# Antibody Fv variants against acyl carrier protein

Target, acyl carrier protein: MEELLEILEEINPDVDYSTCTTLIDDHLLDSFAILSLVSEIGDTFDVQIAPGDMIAKNFNSAEAIWAMIQRLEEEG

Starting Fv, numbered sequentially along each chain: VH: EVTLKESGPALVKPTQTLTLTCTFSGFSLSTDDVEVGWIRQPPGKALEWLANIDWDDDKSYNPSLKNRLTISKDTSKNQVVLTMTNMDPVDTATYYCARLVKAVIDVWGQGTMVTVSS VL: DIQMTQSPSSLSASVGDRVTITCLASEDIINMLAWYQQKPGKAPKLLIYAASSLESGVPSRFSGSGSGTDYTLTISSLQPEDFATYYCQQYIPGSRTFGGGTKVEIK

Predicted starting complex, target first:
Amino acid sequence: MEELLEILEEINPDVDYSTCTTLIDDHLLDSFAILSLVSEIGDTFDVQIAPGDMIAKNFNSAEAIWAMIQRLEEEG
Amino acid sequence: EVTLKESGPALVKPTQTLTLTCTFSGFSLSTDDVEVGWIRQPPGKALEWLANIDWDDDKSYNPSLKNRLTISKDTSKNQVVLTMTNMDPVDTATYYCARLVKAVIDVWGQGTMVTVSS
Amino acid sequence: DIQMTQSPSSLSASVGDRVTITCLASEDIINMLAWYQQKPGKAPKLLIYAASSLESGVPSRFSGSGSGTDYTLTISSLQPEDFATYYCQQYIPGSRTFGGGTKVEIK
């Protein structure tokens, strides 16, 4: 979780990730930010984010992203 | 000025292998987040993505055509080459090469028409 | 694979009209959507990326909106040079599909 928050802060430091649930819905992460995030998550947590995982439900909050990472780690 | 130009045969017979070369200028395929890709468009129909190759030599292919496609690059010549095996009349199309920056196509070549006919 | 359903397939409008073109994705594409303009006999040209970001040099009368699966290209005041076919395209990694196109004709 702390490693994920470090990645998110590097991408957009102006967001309060403890409360935000609209990262995608409010366009706080643009397509370049999402691509960078996916790459850094893959490298940091040694997981593969599939195209089907790239949905707003999985990316709208830090908690949703973390839950996706944990699921992918269990599947790997 | 960024330009890309496609070259290859205008006519191919069914079952032959098509080889297309993209020659580009105004940029290098050694820059992070830069890719060159191929897209085709059958006459009067929608665009279809074929393949990309990036600065790090990572390749991606349209899954429905993957077994027929090979993409490669020659960075010293500013060229990208696409081969497509077992051509069929349904593959008749204009073939474009294009530059992608941060996954988005921002510059297209003028395209080359390839007809597959006996 | 992610299918893009574009509507309408064609439309006729007058200079000065507001034109709206829609794209529906079969799956959430998290704003990874581009819009292209293609004139007859020419290669496509990028207008909008990331669903709503205007490419440099594109007139401000073009705008993009939407999220999730529903996306829209709007031309606020149609000009004679906007006579073209417009395509949406999703660019989720490993998948790149285009809409069927919308031909815009001037009355």

All structures and binding outcomes here were computational predictions, with nothing measured in an assay.

## Trial 1: light-chain M32F

Light-chain Met32, in CDR-L1, lay against target Ser31, Ile34, Leu35 and Met54. With phenylalanine there, the variant scored below the starting design, which remained the incumbent. No reliable pose emerged; the rigid ring may have fitted poorly in this version of the Fv.

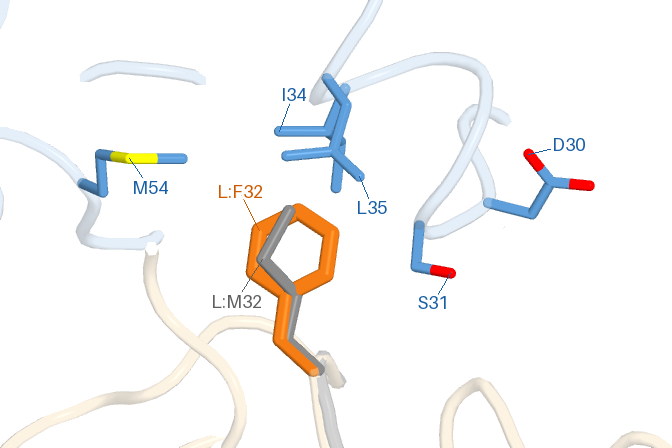
Light-chain M32F overlaid on the earlier pose, with the old side chain gray, the new one orange, and target Ser31, Ile34, Leu35 and Met54 blue. In every panel, a dashed line is a polar contact in that particular model; a bond that most other predictions lack is treated as absent in the text.

## Trial 2: heavy-chain K102F

Phenylalanine replaced heavy-chain Lys102, a CDR-H3 residue resting on target Phe32. The variant scored about level with the incumbent and was set aside. The Fv docked differently, and the ring only grazed target Gly52 and Ile55 instead of pairing with target Phe32.

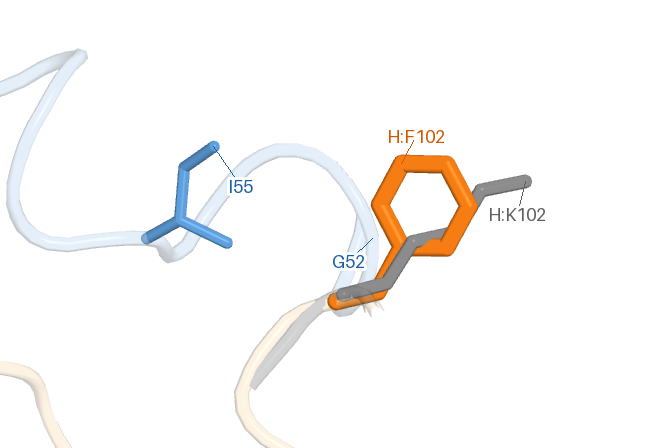
Heavy-chain K102F near target Gly52 and Ile55, with the old binder overlaid on the new pose.

## Trial 3: light-chain P93W

Light-chain Pro93, in CDR-L3, touched target Leu35 and Met54. Changing it to tryptophan was predicted to destabilize the complex. The variant could not be placed with confidence, perhaps because the indole was too bulky or the loop needed proline's rigidity.

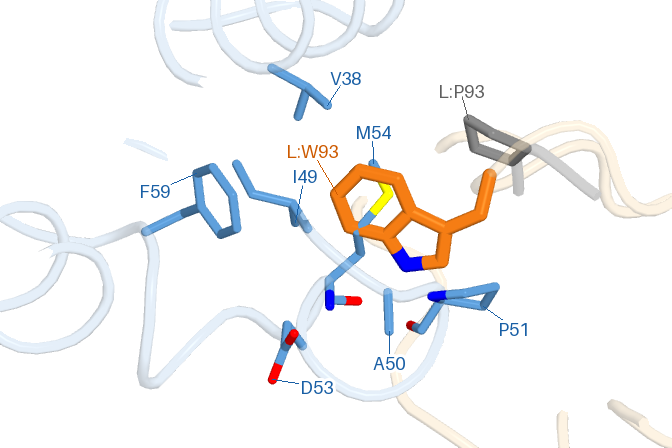
Light-chain P93W overlaid on the earlier pose, near target Val38, Pro51 and Met54.

## Trial 4: light-chain I30Y

Tyrosine replaced light-chain Ile30, which contacted target Ile24, Ile34, Met54, Ile55 and Ala56 from CDR-L1. Predicted stability was essentially unchanged, and isoleucine stayed. The tyrosine met target Leu35 and Val38 in a different pose, so the tie did not show that the original site could hold a ring.

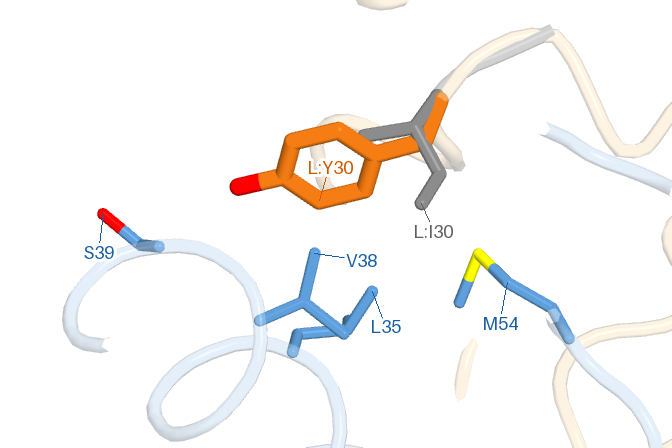
Light-chain I30Y near target Leu35 and Val38, with the old binder overlaid on the new pose.

## Trial 5: light-chain I92M

Light-chain Ile92, which sat against target Pro51 and Met54 in the CDR-L3 part of the interface, became methionine. This variant scored above the incumbent and replaced it. The new side chain touched only target Met54, so added contacts did not explain the gain. A flexible, unbranched chain may have settled there more easily.

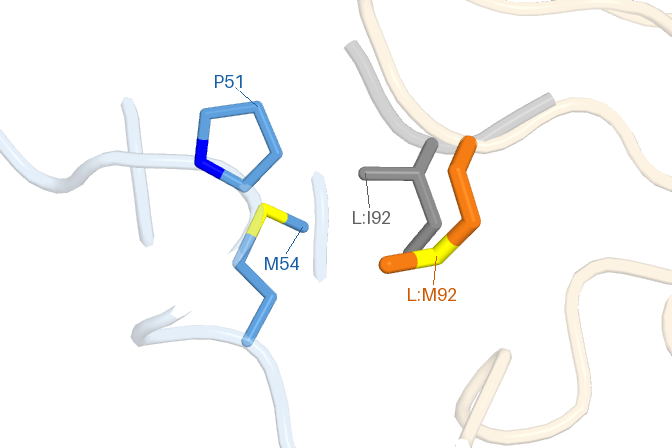
Light-chain I92M beside target Pro51 and Met54.

## Trial 6: light-chain S52K

Light-chain Ser52, in CDR-L2, hydrogen-bonded to target His27. A lysine there scored on a par with the incumbent and was not kept. It leaned against the same histidine, and that packing possibly offset the lost bond.

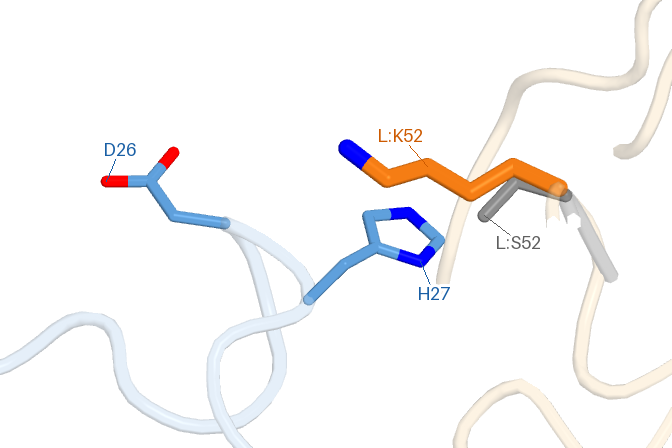
Light-chain S52K beside target Asp26 and His27.

## Trial 7: heavy-chain E35G and light-chain M32F

Heavy-chain Glu35, in CDR-H1, had no lasting target contact and became glycine. Light-chain Met32, then touching target Ile34, Leu35 and Met54, became phenylalanine. Together they were predicted to stabilize the complex greatly, and both were carried forward.

The ring kept methionine's partners and added target Ser31, while light-chain Ile30 traded target Ile34 for Ala56. Since M32F alone had lost in trial 1, its value apparently depended on context. Removing the glutamate may have let the loops settle around the ring, but I92M was also present by now, and neither new change could be credited alone.

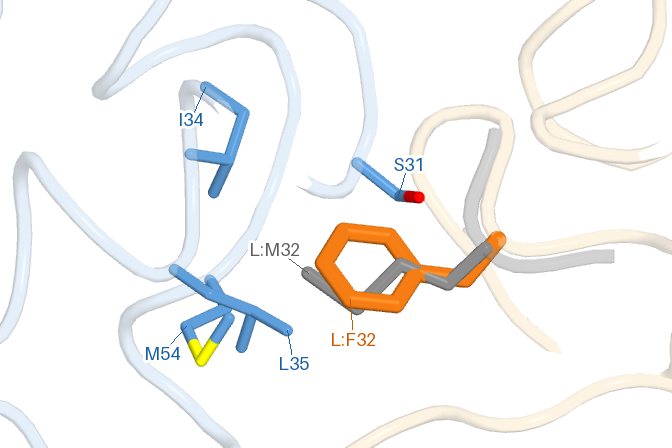
Light-chain M32F among target Ser31, Ile34, Leu35 and Met54.

## Trial 8: heavy-chain K102F and light-chain Y91S

Heavy-chain Lys102, on target Phe32, again became phenylalanine. Serine replaced light-chain Tyr91 of CDR-L3, which both contacted and hydrogen-bonded to target Ser31. The pair scored far below the incumbent and gave no dependable pose. K102F had been neutral in an earlier background, which cast suspicion on serine's shorter reach without isolating it.

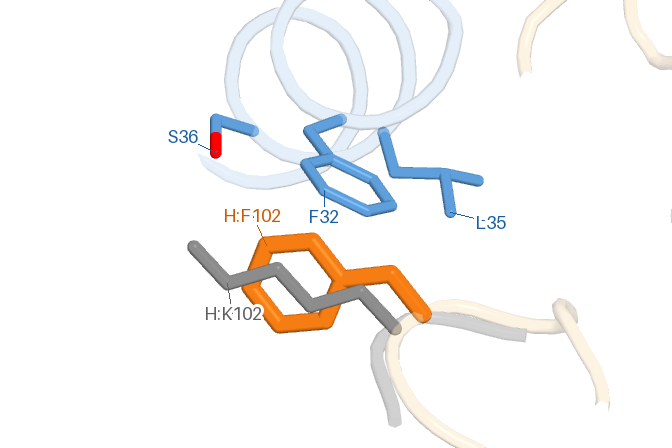
Heavy-chain K102F overlaid on the earlier pose, near target Phe32, Leu35 and Ser36.

## Trial 9: light-chain N31T and F32M

Light-chain Asn31, in CDR-L1, hydrogen-bonded to the backbone of target Ile24 and touched His27, while light-chain Phe32 covered target Ser31, Ile34, Leu35 and Met54. Substituting threonine and methionine, respectively, was predicted to destabilize the complex severely. Methionine kept the ring's partners, but threonine retained only the histidine contact, and heavy-chain Val104 left target Phe32. The missing backbone bond and the missing ring could both have contributed.

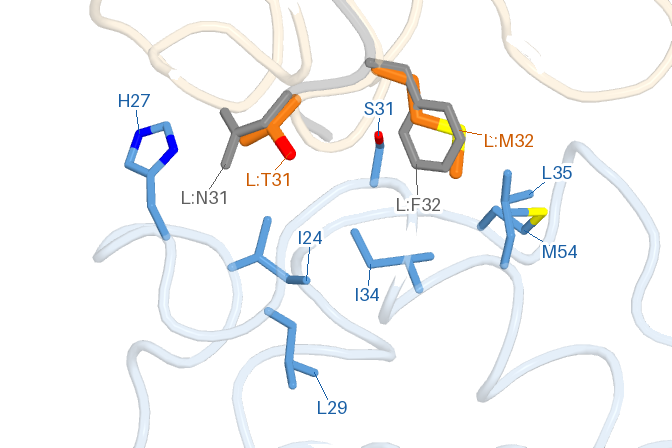
Light-chain N31T and F32M with target Ile24, His27, Ser31, Ile34, Leu35 and Met54.

## Trial 10: light-chain N31L

Leucine replaced light-chain Asn31, the partner of target His27 and the Ile24 backbone. The result scored far below the incumbent. Leucine touched both residues without a hydrogen bond, and light-chain Ile30 regained target Ile34. Nonpolar contact of similar bulk seemed a poor substitute for the amide's bond.

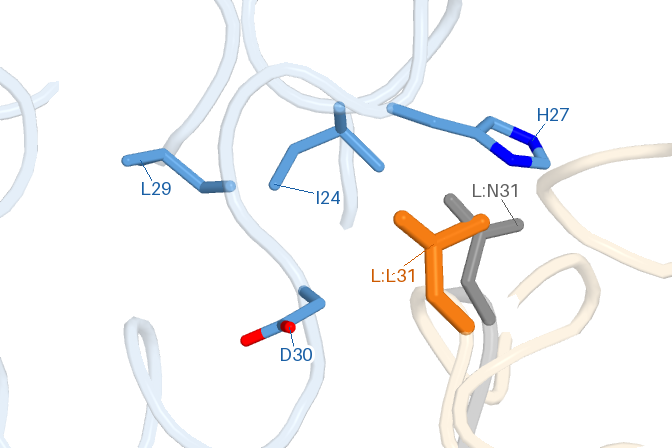
Light-chain N31L beside target Ile24 and His27.

## Trial 11: light-chain D28E

Light-chain Asp28, in CDR-L1, rested on target Ile55 and hydrogen-bonded to the Ala56 backbone. Lengthening it to glutamate made little difference to predicted stability, so aspartate stayed. Both interactions survived, and light-chain Ile30 picked up target Ile34. The site appeared to accept a carboxylate at either length.

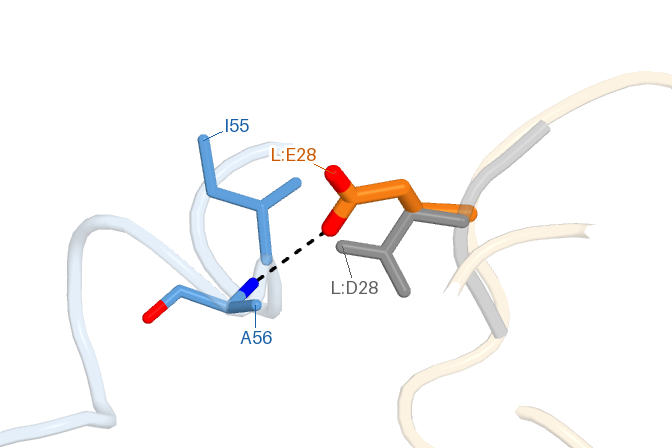
Light-chain D28E beside target Ile55 and Ala56.

## Trial 12: light-chain N31F and P93G

Phenylalanine replaced light-chain Asn31, which engaged target Ile24 and His27, and glycine replaced light-chain Pro93, which lay on target Met54. The variant scored far below the incumbent. In an altered pose, the ring met target Ile34, Leu35 and Met54, and the glycine merely brushed Asp25 and Ala56. Losing a polar anchor, loosening CDR-L3, or both may have undone the earlier arrangement.

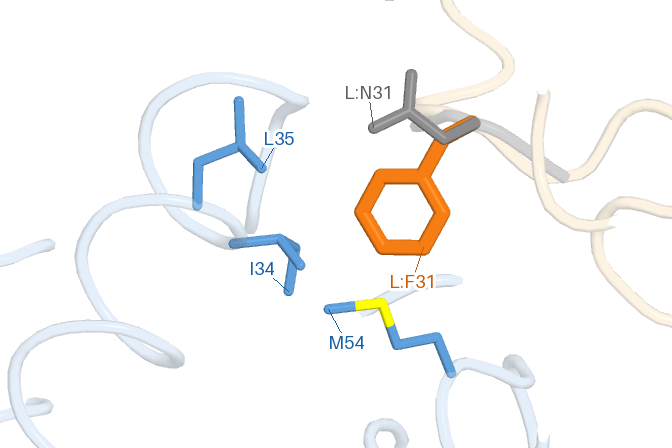
Light-chain N31F near target Ile34, Leu35 and Met54, with the old binder overlaid on the new pose.

## Trial 13: light-chain N31D

Light-chain Asn31, bonded to the target Ile24 backbone and touching His27, became aspartate. The change was predicted to destabilize the complex. Aspartate hydrogen-bonded to target His27 instead, light-chain Ser52 lost its bond to that histidine, and light-chain Ile30 gained target Ile34. A charged carboxylate cannot donate a hydrogen bond, which suggested that the target backbone needed asparagine's donor group.

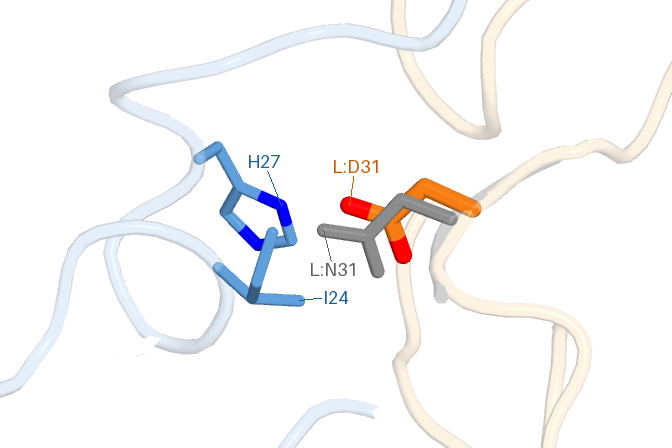
Light-chain N31D beside target Ile24 and His27.

## Trial 14: light-chain D28W

Tryptophan took the place of light-chain Asp28, which contacted target Ile55 and the Ala56 backbone. It scored far below the incumbent, and its pose was uncertain. Unlike glutamate, the indole probably could not accept the backbone hydrogen bond, and it may have crowded the target loop.

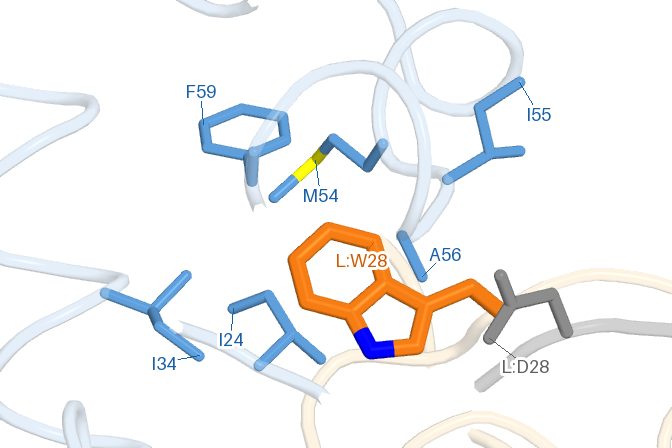
Light-chain D28W near target Ile24, Met54, Ile55 and Ala56.

## Trial 15: light-chain F32Y

Light-chain Phe32, seated on target Ser31, Ile34, Leu35 and Met54, became tyrosine. This was predicted to destabilize the complex sharply. No trustworthy pose was available, but the added hydroxyl plausibly lacked room or a bonding partner on this mostly nonpolar patch.

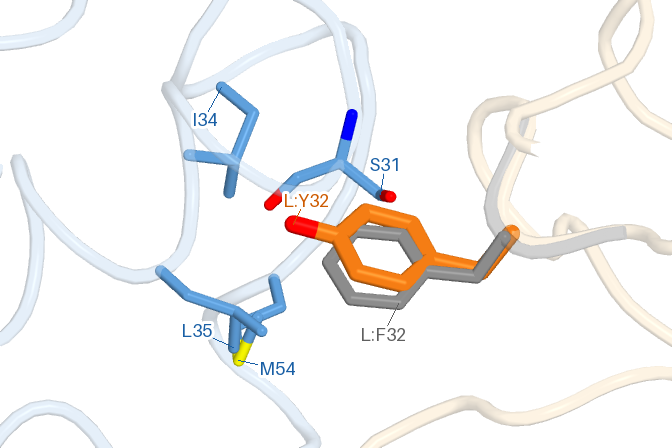
Light-chain F32Y overlaid on the earlier pose, among target Ser31, Ile34, Leu35 and Met54.

## Trial 16: light-chain D28T and Y49T

Threonine replaced both light-chain Asp28, on target Ile55 and Ala56, and light-chain Tyr49, a framework residue against target Phe32. The combination scored far below the incumbent. Light-chain Thr28 kept target Ile55 but lost the backbone bond. Both light-chain Thr49 and heavy-chain Val104 were out of contact with target Phe32, although light-chain Ile30 gained Ile34. Either weakened site could have caused the drop.

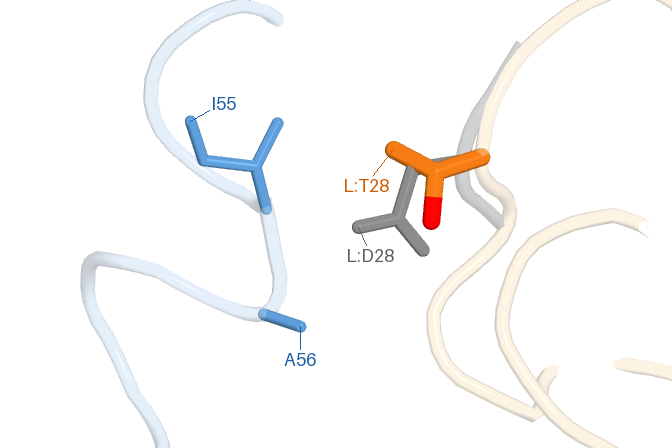
Light-chain D28T beside target Ile55 and Ala56.

## Trial 17: heavy-chain A103V and light-chain F32G

Heavy-chain Ala103, in CDR-H3, just reached target Leu35 and became valine. Light-chain Phe32, on target Ser31, Ile34, Leu35 and Met54, became glycine. A large destabilization was predicted, with no convincing pose. Removing the ring likely left a hydrophobic surface uncovered, though valine's share was unknown.

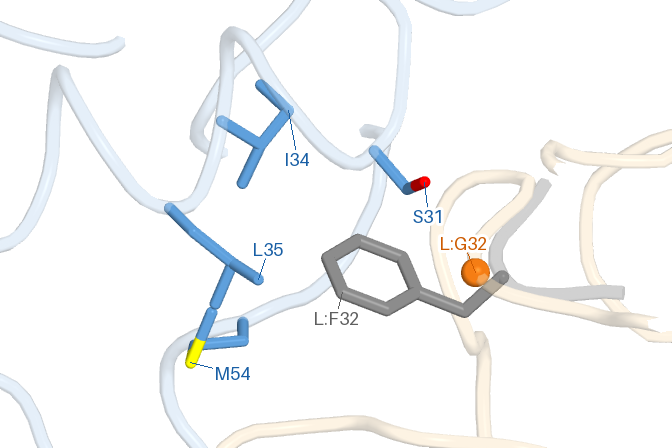
Light-chain F32G with target Ser31, Ile34, Leu35 and Met54.

## Trial 18: light-chain R96I

Light-chain Arg96, in CDR-L3, made no persistent contact with the target. Isoleucine there scored above the incumbent and was kept. It made no lasting contact either, so the contacts did not explain the gain. An indirect effect on loop shape or chain pairing was possible.

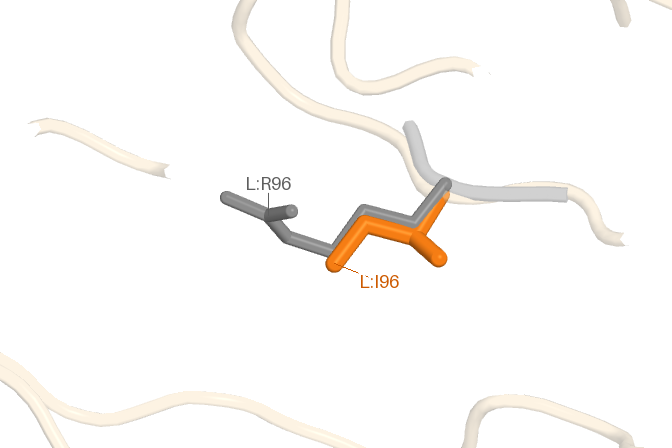
Light-chain R96I, with no target residue near enough to draw.

## The resulting design

The best design combined heavy-chain E35G with light-chain M32F, I92M and R96I. It scored far above the start and had a confidently predicted interface.

Its sequence: VH: EVTLKESGPALVKPTQTLTLTCTFSGFSLSTDDVGVGWIRQPPGKALEWLANIDWDDDKSYNPSLKNRLTISKDTSKNQVVLTMTNMDPVDTATYYCARLVKAVIDVWGQGTMVTVSS VL: DIQMTQSPSSLSASVGDRVTITCLASEDIINFLAWYQQKPGKAPKLLIYAASSLESGVPSRFSGSGSGTDYTLTISSLQPEDFATYYCQQYMPGSITFGGGTKVEIK

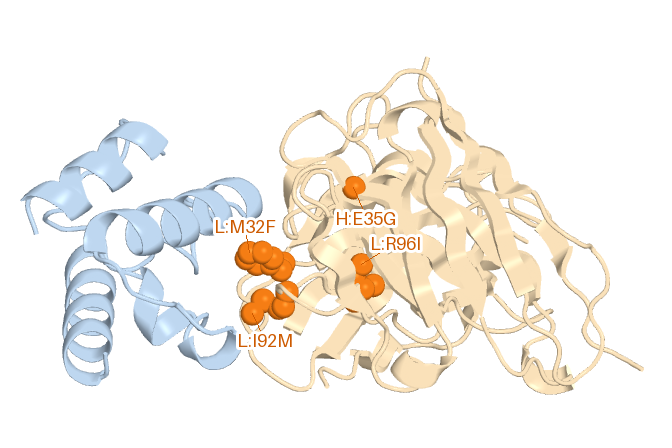
The whole final complex, with the target pale blue, the binder pale orange and side chains that differ from the start as orange spheres.

## What the predictions favored

The light chain carried most of the modelled interface. The predictions favored light-chain Phe32 on target Ser31, Ile34, Leu35 and Met54, when accompanied by heavy-chain Gly35 and light-chain Met92. Nonpolar light-chain Ile30, Met92 and Pro93 surrounded target Met54, while heavy-chain Lys102 and Val104 joined light-chain Tyr49 around target Phe32. Away from direct contact, isoleucine was preferred to arginine at light-chain position 96.

The favored polar groups were an amide at light-chain position 31 for the target Ile24 backbone and a carboxylate at light-chain position 28 for the Ala56 backbone. Light-chain Tyr91 bonded to target Ser31, and light-chain Ser52 and the Gly66 backbone bonded to target His27, though the serine was replaceable.

Within the light chain, the predictions argued against replacing Asn31, placing tryptophan at 28 or 93, or adding a hydroxyl to Phe32. Shrinking light-chain Phe32, Tyr49 or Tyr91 also looked unfavorable, although that evidence came only from paired changes.